Sequence variation in a minibinder directed against a Sphingomonadales toxin

The target is a toxin from Sphingomonadales, with the sequence: MRLELSRKAKADLDDIRDYSVQRFGEARAILYLDPIEQAFRRILQFPESGASRSDLSTELRSISVGRHRLYYRVYAERVRIVRILHHAMEIERHL

The starting design is a 64-residue minibinder, with the sequence: SLRLLRFRSRSAASTLYIVYRPGDIVFVRATRRGVRVESIAAPDSLSDPRVRRVYRRAVREVRR

Computed backbone of the complex, before any changes:
């Protein structure tokens, strides 16, 4: 099973890393992304475990990770991470 | 694409490099204790030239 990130999801992850460095300093920033990394591993292991979000978009699933939600889709040979958004963001404007 | 952060100080320098490659994402964590390379999808990412380049850069940054 392969892991694919959309262009927007890559930007989301880069923004989260940069925010954590700014907010907590470099040493703590290294650990700030650990929950997101573990969520990627869990999604690859159990791709259909995330909550269905077909209300937002066809075949979309989500999982909560700290103050963020990962939005993803499952395909036969890969999982595609669509977005990684903070809970305060309105998902419809960012999909 | 390769995203890199530079260390802020030589005594407390730490950084996380994120390497995006087809079918995987690789986290390269550099601290005073050394450099760790962790891929999500593939078991060994150091065969990838992009990952090796980031790894070697990270090692140089923490050697002092």
């Amino acid at each position: 099973m392969r892991l694919e990130l959309s262009r927007k999801a890559k930007a989301d992850l880069d923004d989260i890393r940069d925010y954590s460095v700014q907010r907590f300093g470099e040493a703590r920033a290294i650990l700030y992304l650990d929950p997101i990394e573990q969520a990627f591993r869990r999604i690859l292991q159990f791709p259909e475990s995330g909550a269905s979000r077909s209300d937002l978009s066809t075949e979309l699933r989500s999982i909560s990770v700290g103050r963020h939600r990962l939005y993803y889709r499952v395909y036969a040979e890969r999982v595609r991470i669509v977005r990684i958004l903070h809970h305060a963001m309105e998902i419809e404007r960012h999909l | 694409s390769l995203r890199l952060l530079r260390f802020r100080s030589r005594s407390a320098a730490s950084t996380l490099y994120i390497v995006y490659r087809p079918g995987d994402i690789v986290f390269v964590r550099a601290t005073r204790r050394g450099v760790r390379v962790e891929s999500i999808a593939a078991p060994d990412s150091l065969s990838d030239p992009r990952v090796r380049r980031v790894y070697r850069r990270a090692v140089r940054e923490v050697r002092r």

All structures and binding effects described here are computed predictions, and none is an experimental measurement.

When the mutation of phenylalanine 27 to asparagine is introduced into the starting design, the first parent, the predicted complex is far weaker. Phe27, on the binder's third strand, lies against target Glu37 and Phe40, whereas the variant cannot be placed reliably on the target. A small polar amide is probably a poor substitute for a ring that covers an aromatic neighbour.

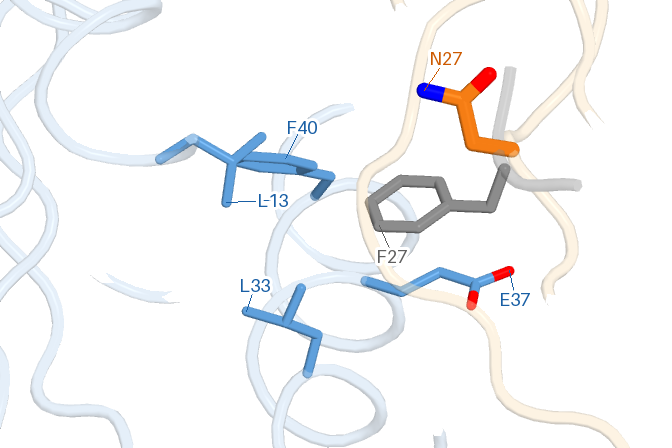
Phenylalanine 27 (gray) to asparagine (orange), with the variant laid onto the parent's pose and target Leu13, Leu33, Glu37 and Phe40 in blue. Dashes in these pictures mark polar contacts in a single prediction; the text goes by what most predictions agree on, which may be fewer bonds.

The affinity of the glycine 23 to aspartate variant is predicted to stay about level with the parent's. This loop residue keeps its backbone hydrogen bond to target Leu3 and adds packing against target Arg2, while binder Arg29 loses contact with target Ile30. The hydrogen bond needs no side chain, which may explain the tolerance. The mutation is not carried forward.

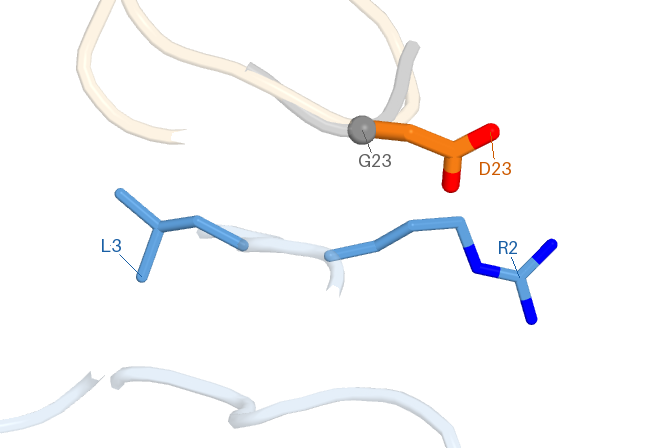
Glycine 23 to aspartate, beside target Arg2 and Leu3.

As a variant of the parent, tyrosine 55 to valine is predicted to be a far stronger binder, and it becomes the new parent. Neither residue at this helix position touches the target steadily. Elsewhere, the binder's first strand gains contacts: Leu5 with target Leu13, Phe7 with target Ala29, and Arg6 through a backbone hydrogen bond to target Arg17. Binder Ile18 leaves target Leu13 and Arg17, and Tyr20 loses its hydrogen bond to the target Lys10 backbone. The effect appears indirect, perhaps arising from how the helix settles against the strands.

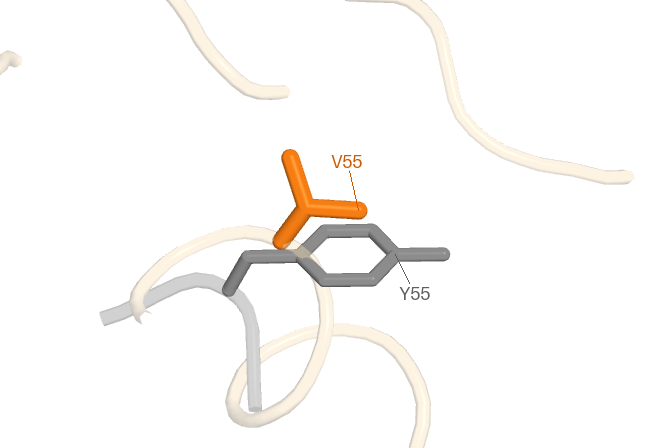
Tyrosine 55 to valine, with no target residue near enough to be drawn.

For arginine 6 to glutamate, the predicted outcome is a large loss of affinity. The backbone hydrogen bond from this first-strand position to target Arg17 disappears, and Glu6 makes no lasting contact. Binder Ser9 and Ile18 also separate from target Glu26 and Leu33, respectively. Since the lost bond belongs to the backbone, the charge reversal may act by displacing the strand.

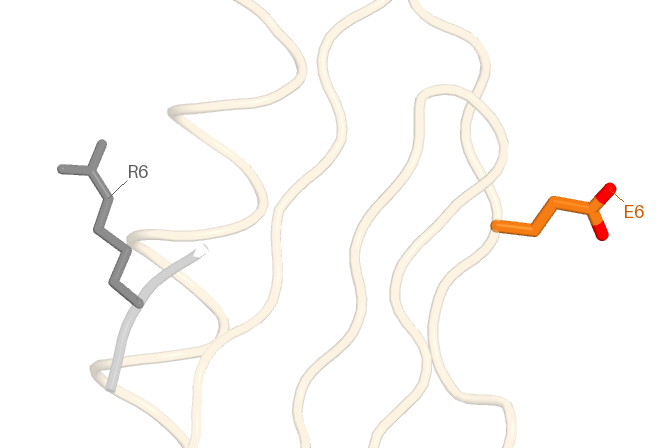
Arginine 6 to glutamate, with the parent laid onto the variant's pose and no target residue within drawing range.

When serine 14 is mutated to threonine, the modelled complex is much weaker. Ser14, on the second strand, only grazes target Ile30, and Thr14 makes similarly slight contact with target Glu26 and Ile30. Binder Tyr20 gains a hydrogen bond to target Asp14, but binder Leu5 and Phe7 both leave target Arg17, and the former also leaves target Leu13. The added methyl group may unsettle the first strand.

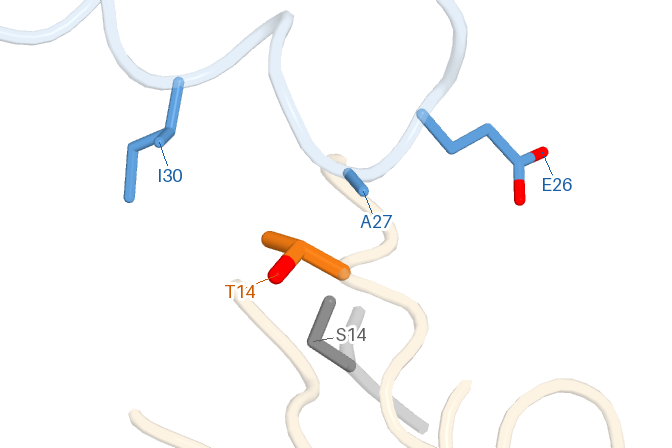
Serine 14 to threonine, near target Glu26, Ala27 and Ile30.

The affinity of the isoleucine 40 to leucine variant is expected to sink below the parent's. From a binder loop, Ile40 touches target Leu3, Phe40, Arg41 and Leu44. Leucine keeps all but Leu44, and the backbone hydrogen bond from neighbouring Ser39 to target Arg41 is lost. As the side chains are isomers, this largely hydrophobic patch seems sensitive to where they branch.

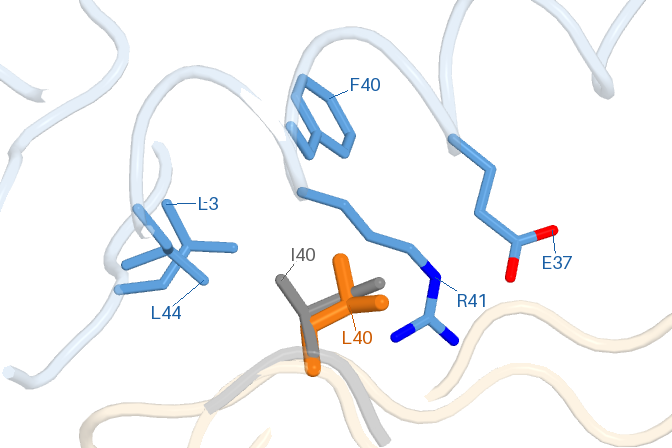
Isoleucine 40 to leucine, among target Leu3, Glu37, Phe40, Arg41 and Leu44.

Relative to the parent, isoleucine 25 to threonine gives a far weaker predicted binder. Ile25, on the third strand, rests on target Leu3, Leu5 and Phe40, and the variant has no dependable binding pose. Threonine preserves the branching but is shorter and carries a hydroxyl, which is probably costly to bury among these nonpolar side chains.

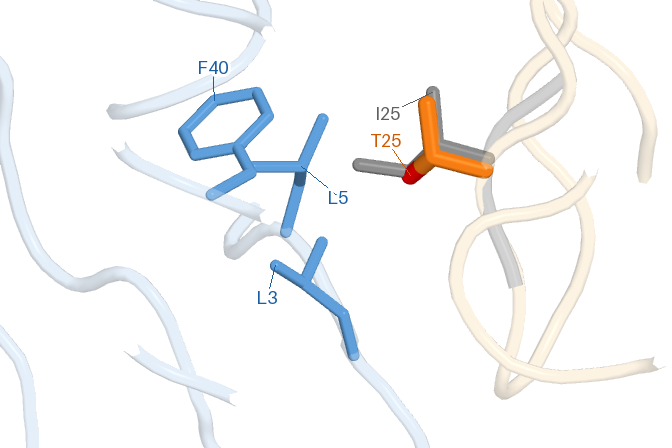
Isoleucine 25 to threonine, with target Leu3, Leu5 and Phe40.

For phenylalanine 7 to tyrosine, the prediction is a steep fall in affinity. Phe7, on the first strand, contacts target Arg17, Ala29, Ile30 and Leu33. Tyr7 instead touches target Val21 and makes a backbone hydrogen bond to Arg17. The surroundings rearrange, with binder Leu16 engaging target Arg17 as Arg6 releases it, and binder Leu5 leaving target Leu13. The hydroxyl plausibly fits poorly in the mostly nonpolar site that held the ring.

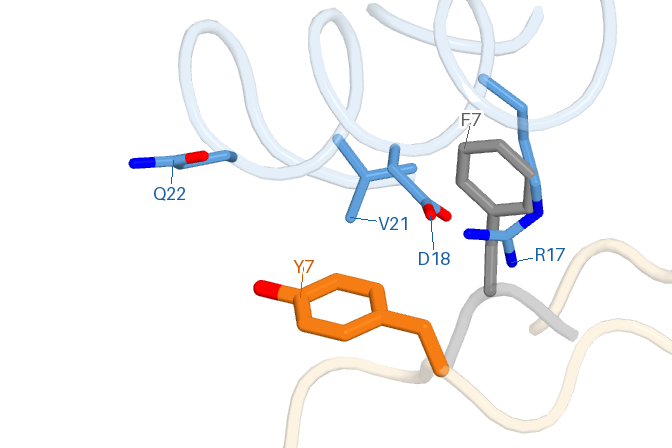
Phenylalanine 7 to tyrosine, with the parent laid onto the variant's pose, near target Arg17, Asp18, Val21 and Gln22.

When phenylalanine 27 is mutated to tyrosine, the computed complex is far weaker. Tyr27 still meets target Glu37 but no longer Phe40, while binder Ile18 and Ile40 lose target Leu33 and Leu44, respectively. Together with the asparagine variant, this suggests that the position needs a nonpolar side chain and that an aromatic ring alone is insufficient.

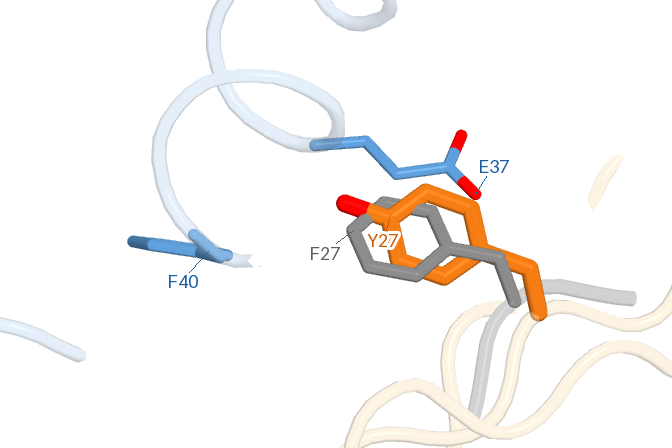
Phenylalanine 27 to tyrosine, beside target Glu37 and Phe40.

The predicted affinity of the arginine 10 to valine variant drops far below the parent's. Arg10, in a loop, merely brushes target Glu26, and Val10 has no persistent contact. Binder Phe7 gains target Val21, but Arg6 loses its hydrogen bond to target Arg17. Lost attraction to the glutamate may contribute, although the direct contacts do not explain so large an effect.

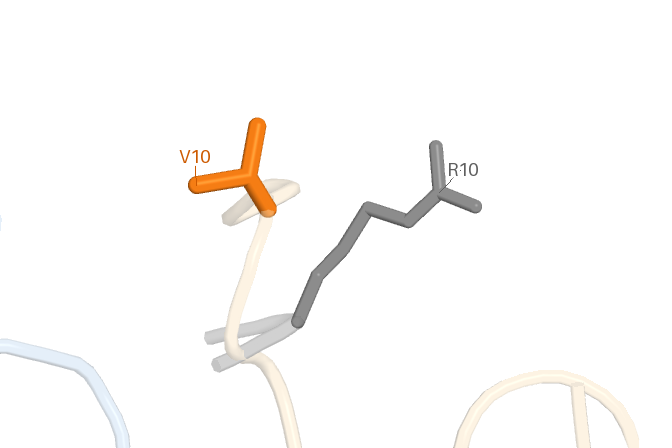
Arginine 10 to valine, with the parent laid onto the variant's pose and no target residue close enough to show.

As a variant of the parent, alanine 41 to leucine is expected to bind much more weakly. Ala41 lies in a binder loop against target Arg2, and with leucine no well-defined complex emerges. There may be too little room for a larger side chain beside the target's amino terminus.

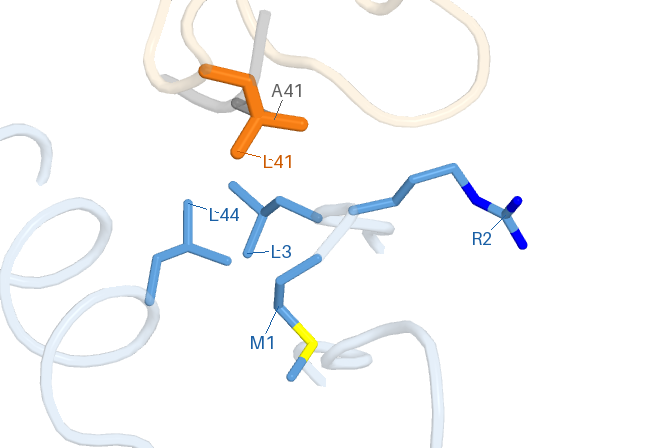
Alanine 41 to leucine, with target Met1, Arg2, Leu3 and Leu44.

For phenylalanine 7 to leucine, the predicted outcome is a large gain of affinity, and the mutation joins Val55 in the new parent. Leu7 retains target Arg17, Ala29 and Ile30, gives up Leu33, and adds Val21 and Glu26. Binder Leu5 and Ile18 lose contact with target Asp14 and Leu33, respectively. A branched aliphatic side chain probably fits among these helical target residues better than either flat ring, and it avoids the hydroxyl of tyrosine.

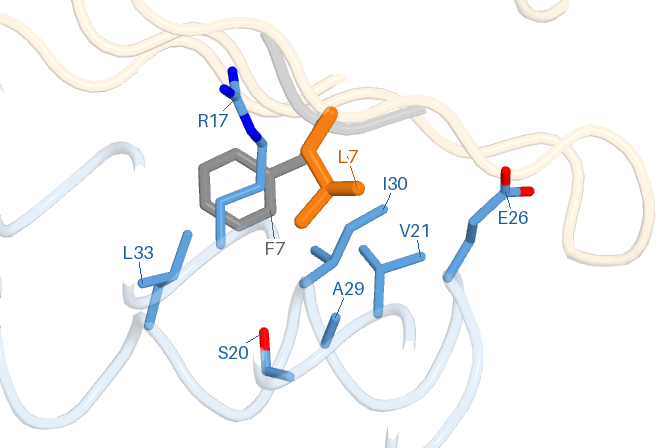
Phenylalanine 7 to leucine, among target Arg17, Ser20, Val21, Glu26, Ala29, Ile30 and Leu33.

When isoleucine 25 to serine is introduced into this parent, the predicted complex is far weaker. The packing of Ile25 against target Leu3, Leu5 and Phe40 gives way to an uncertain placement of the whole binder. Serine offers even less nonpolar surface than threonine, so both variants point to a need for hydrophobic bulk here.

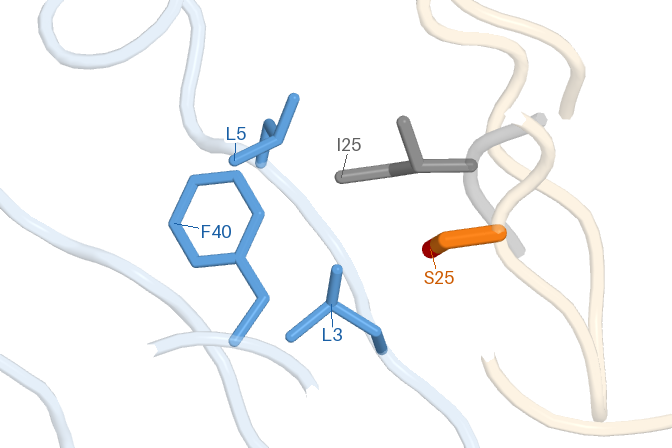
Isoleucine 25 to serine, with target Leu3, Leu5 and Phe40.

The computed affinity of the isoleucine 40 to arginine variant falls far below the parent's. Where isoleucine contacts target Leu3, Phe40, Arg41 and Leu44, arginine yields no trustworthy pose. A site that disfavors even leucine is unlikely to suit a long, charged side chain, and target Arg41 may repel it.

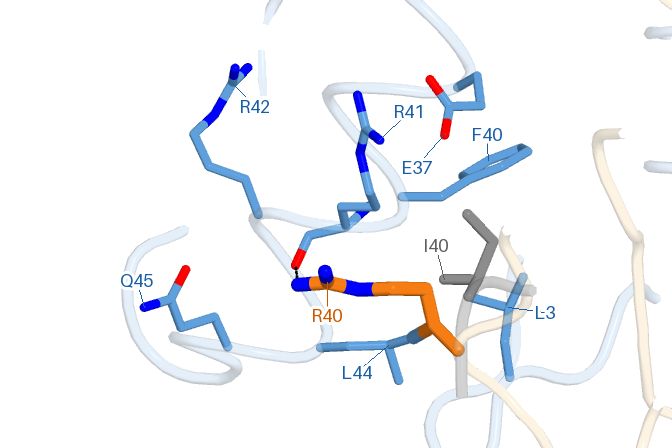
Isoleucine 40 to arginine, with target Leu3, Glu37, Phe40, Arg41, Arg42, Leu44 and Gln45.

Compared with the parent, tyrosine 20 to arginine is modelled as a much weaker binder. Tyr20, on the second strand, lies across target Leu5, Lys10 and Leu13, but the variant's position on the target is unresolved. Arginine probably covers the leucines less well than the ring does, and it would bring positive charge close to the lysine.

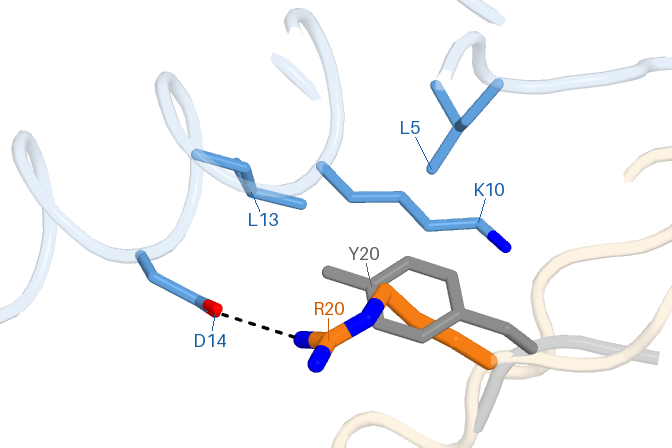
Tyrosine 20 to arginine, with target Leu5, Lys10, Leu13 and Asp14.

For leucine 5 to arginine, a large loss of affinity is predicted. This first-strand position exchanges packing against target Leu13 and Arg17 for a salt bridge to target Asp18. Binder Ile18 takes up the vacated contacts and Arg3 shifts its packing from target Lys10 to Asp14, while Leu7 loses target Glu26 and Ala29. The new charge pair apparently cannot compensate for the disturbed packing along the strand.

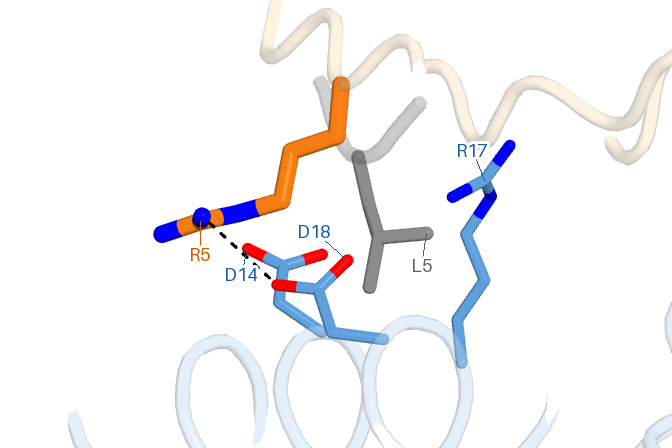
Leucine 5 to arginine, with the parent laid onto the variant's pose, near target Asp14, Arg17 and Asp18.

The best design overall combines tyrosine 55 to valine with phenylalanine 7 to leucine. Its interface is modelled with confidence, and it is predicted to bind far better than the starting design. Its sequence is: SLRLLRLRSRSAASTLYIVYRPGDIVFVRATRRGVRVESIAAPDSLSDPRVRRVVRRAVREVRR

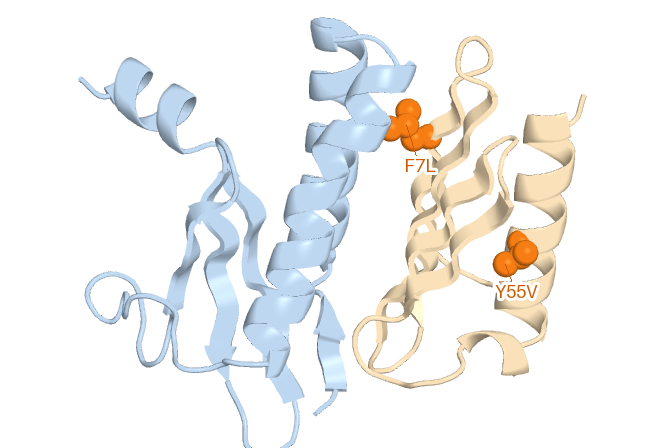
The whole final complex, with the target pale blue, the binder pale orange and the side chains that differ from the start, Leu7 and Val55, as orange spheres.

Taken together, the predictions favor a binder that covers two regions of the target with closely fitted, largely nonpolar side chains. Around target Leu3, Leu5, Phe40 and Leu44, they favor isoleucine at binder positions 25 and 40 and phenylalanine at 27, with a small alanine alongside at 41. Along the helical surface from target Lys10 to Ile30, they favor leucine at binder positions 5 and 7 and tyrosine at 20. Backbone hydrogen bonds to target Leu3, Arg17 and Arg41 frame this packing, as do salt bridges from binder Arg3 to target Asp14, Arg29 to target Asp34 and Glu37, and Glu38 to target Arg41, although no variant tests those bridges directly.

Binder positions with little side-chain contact also matter, and the predictions favor valine at 55 while retaining Arg6, Arg10 and Ser14. They disfavor polar or charged replacements at the packing positions, a ring hydroxyl at 7 or 27, altered branching at 40 and extra bulk at 41.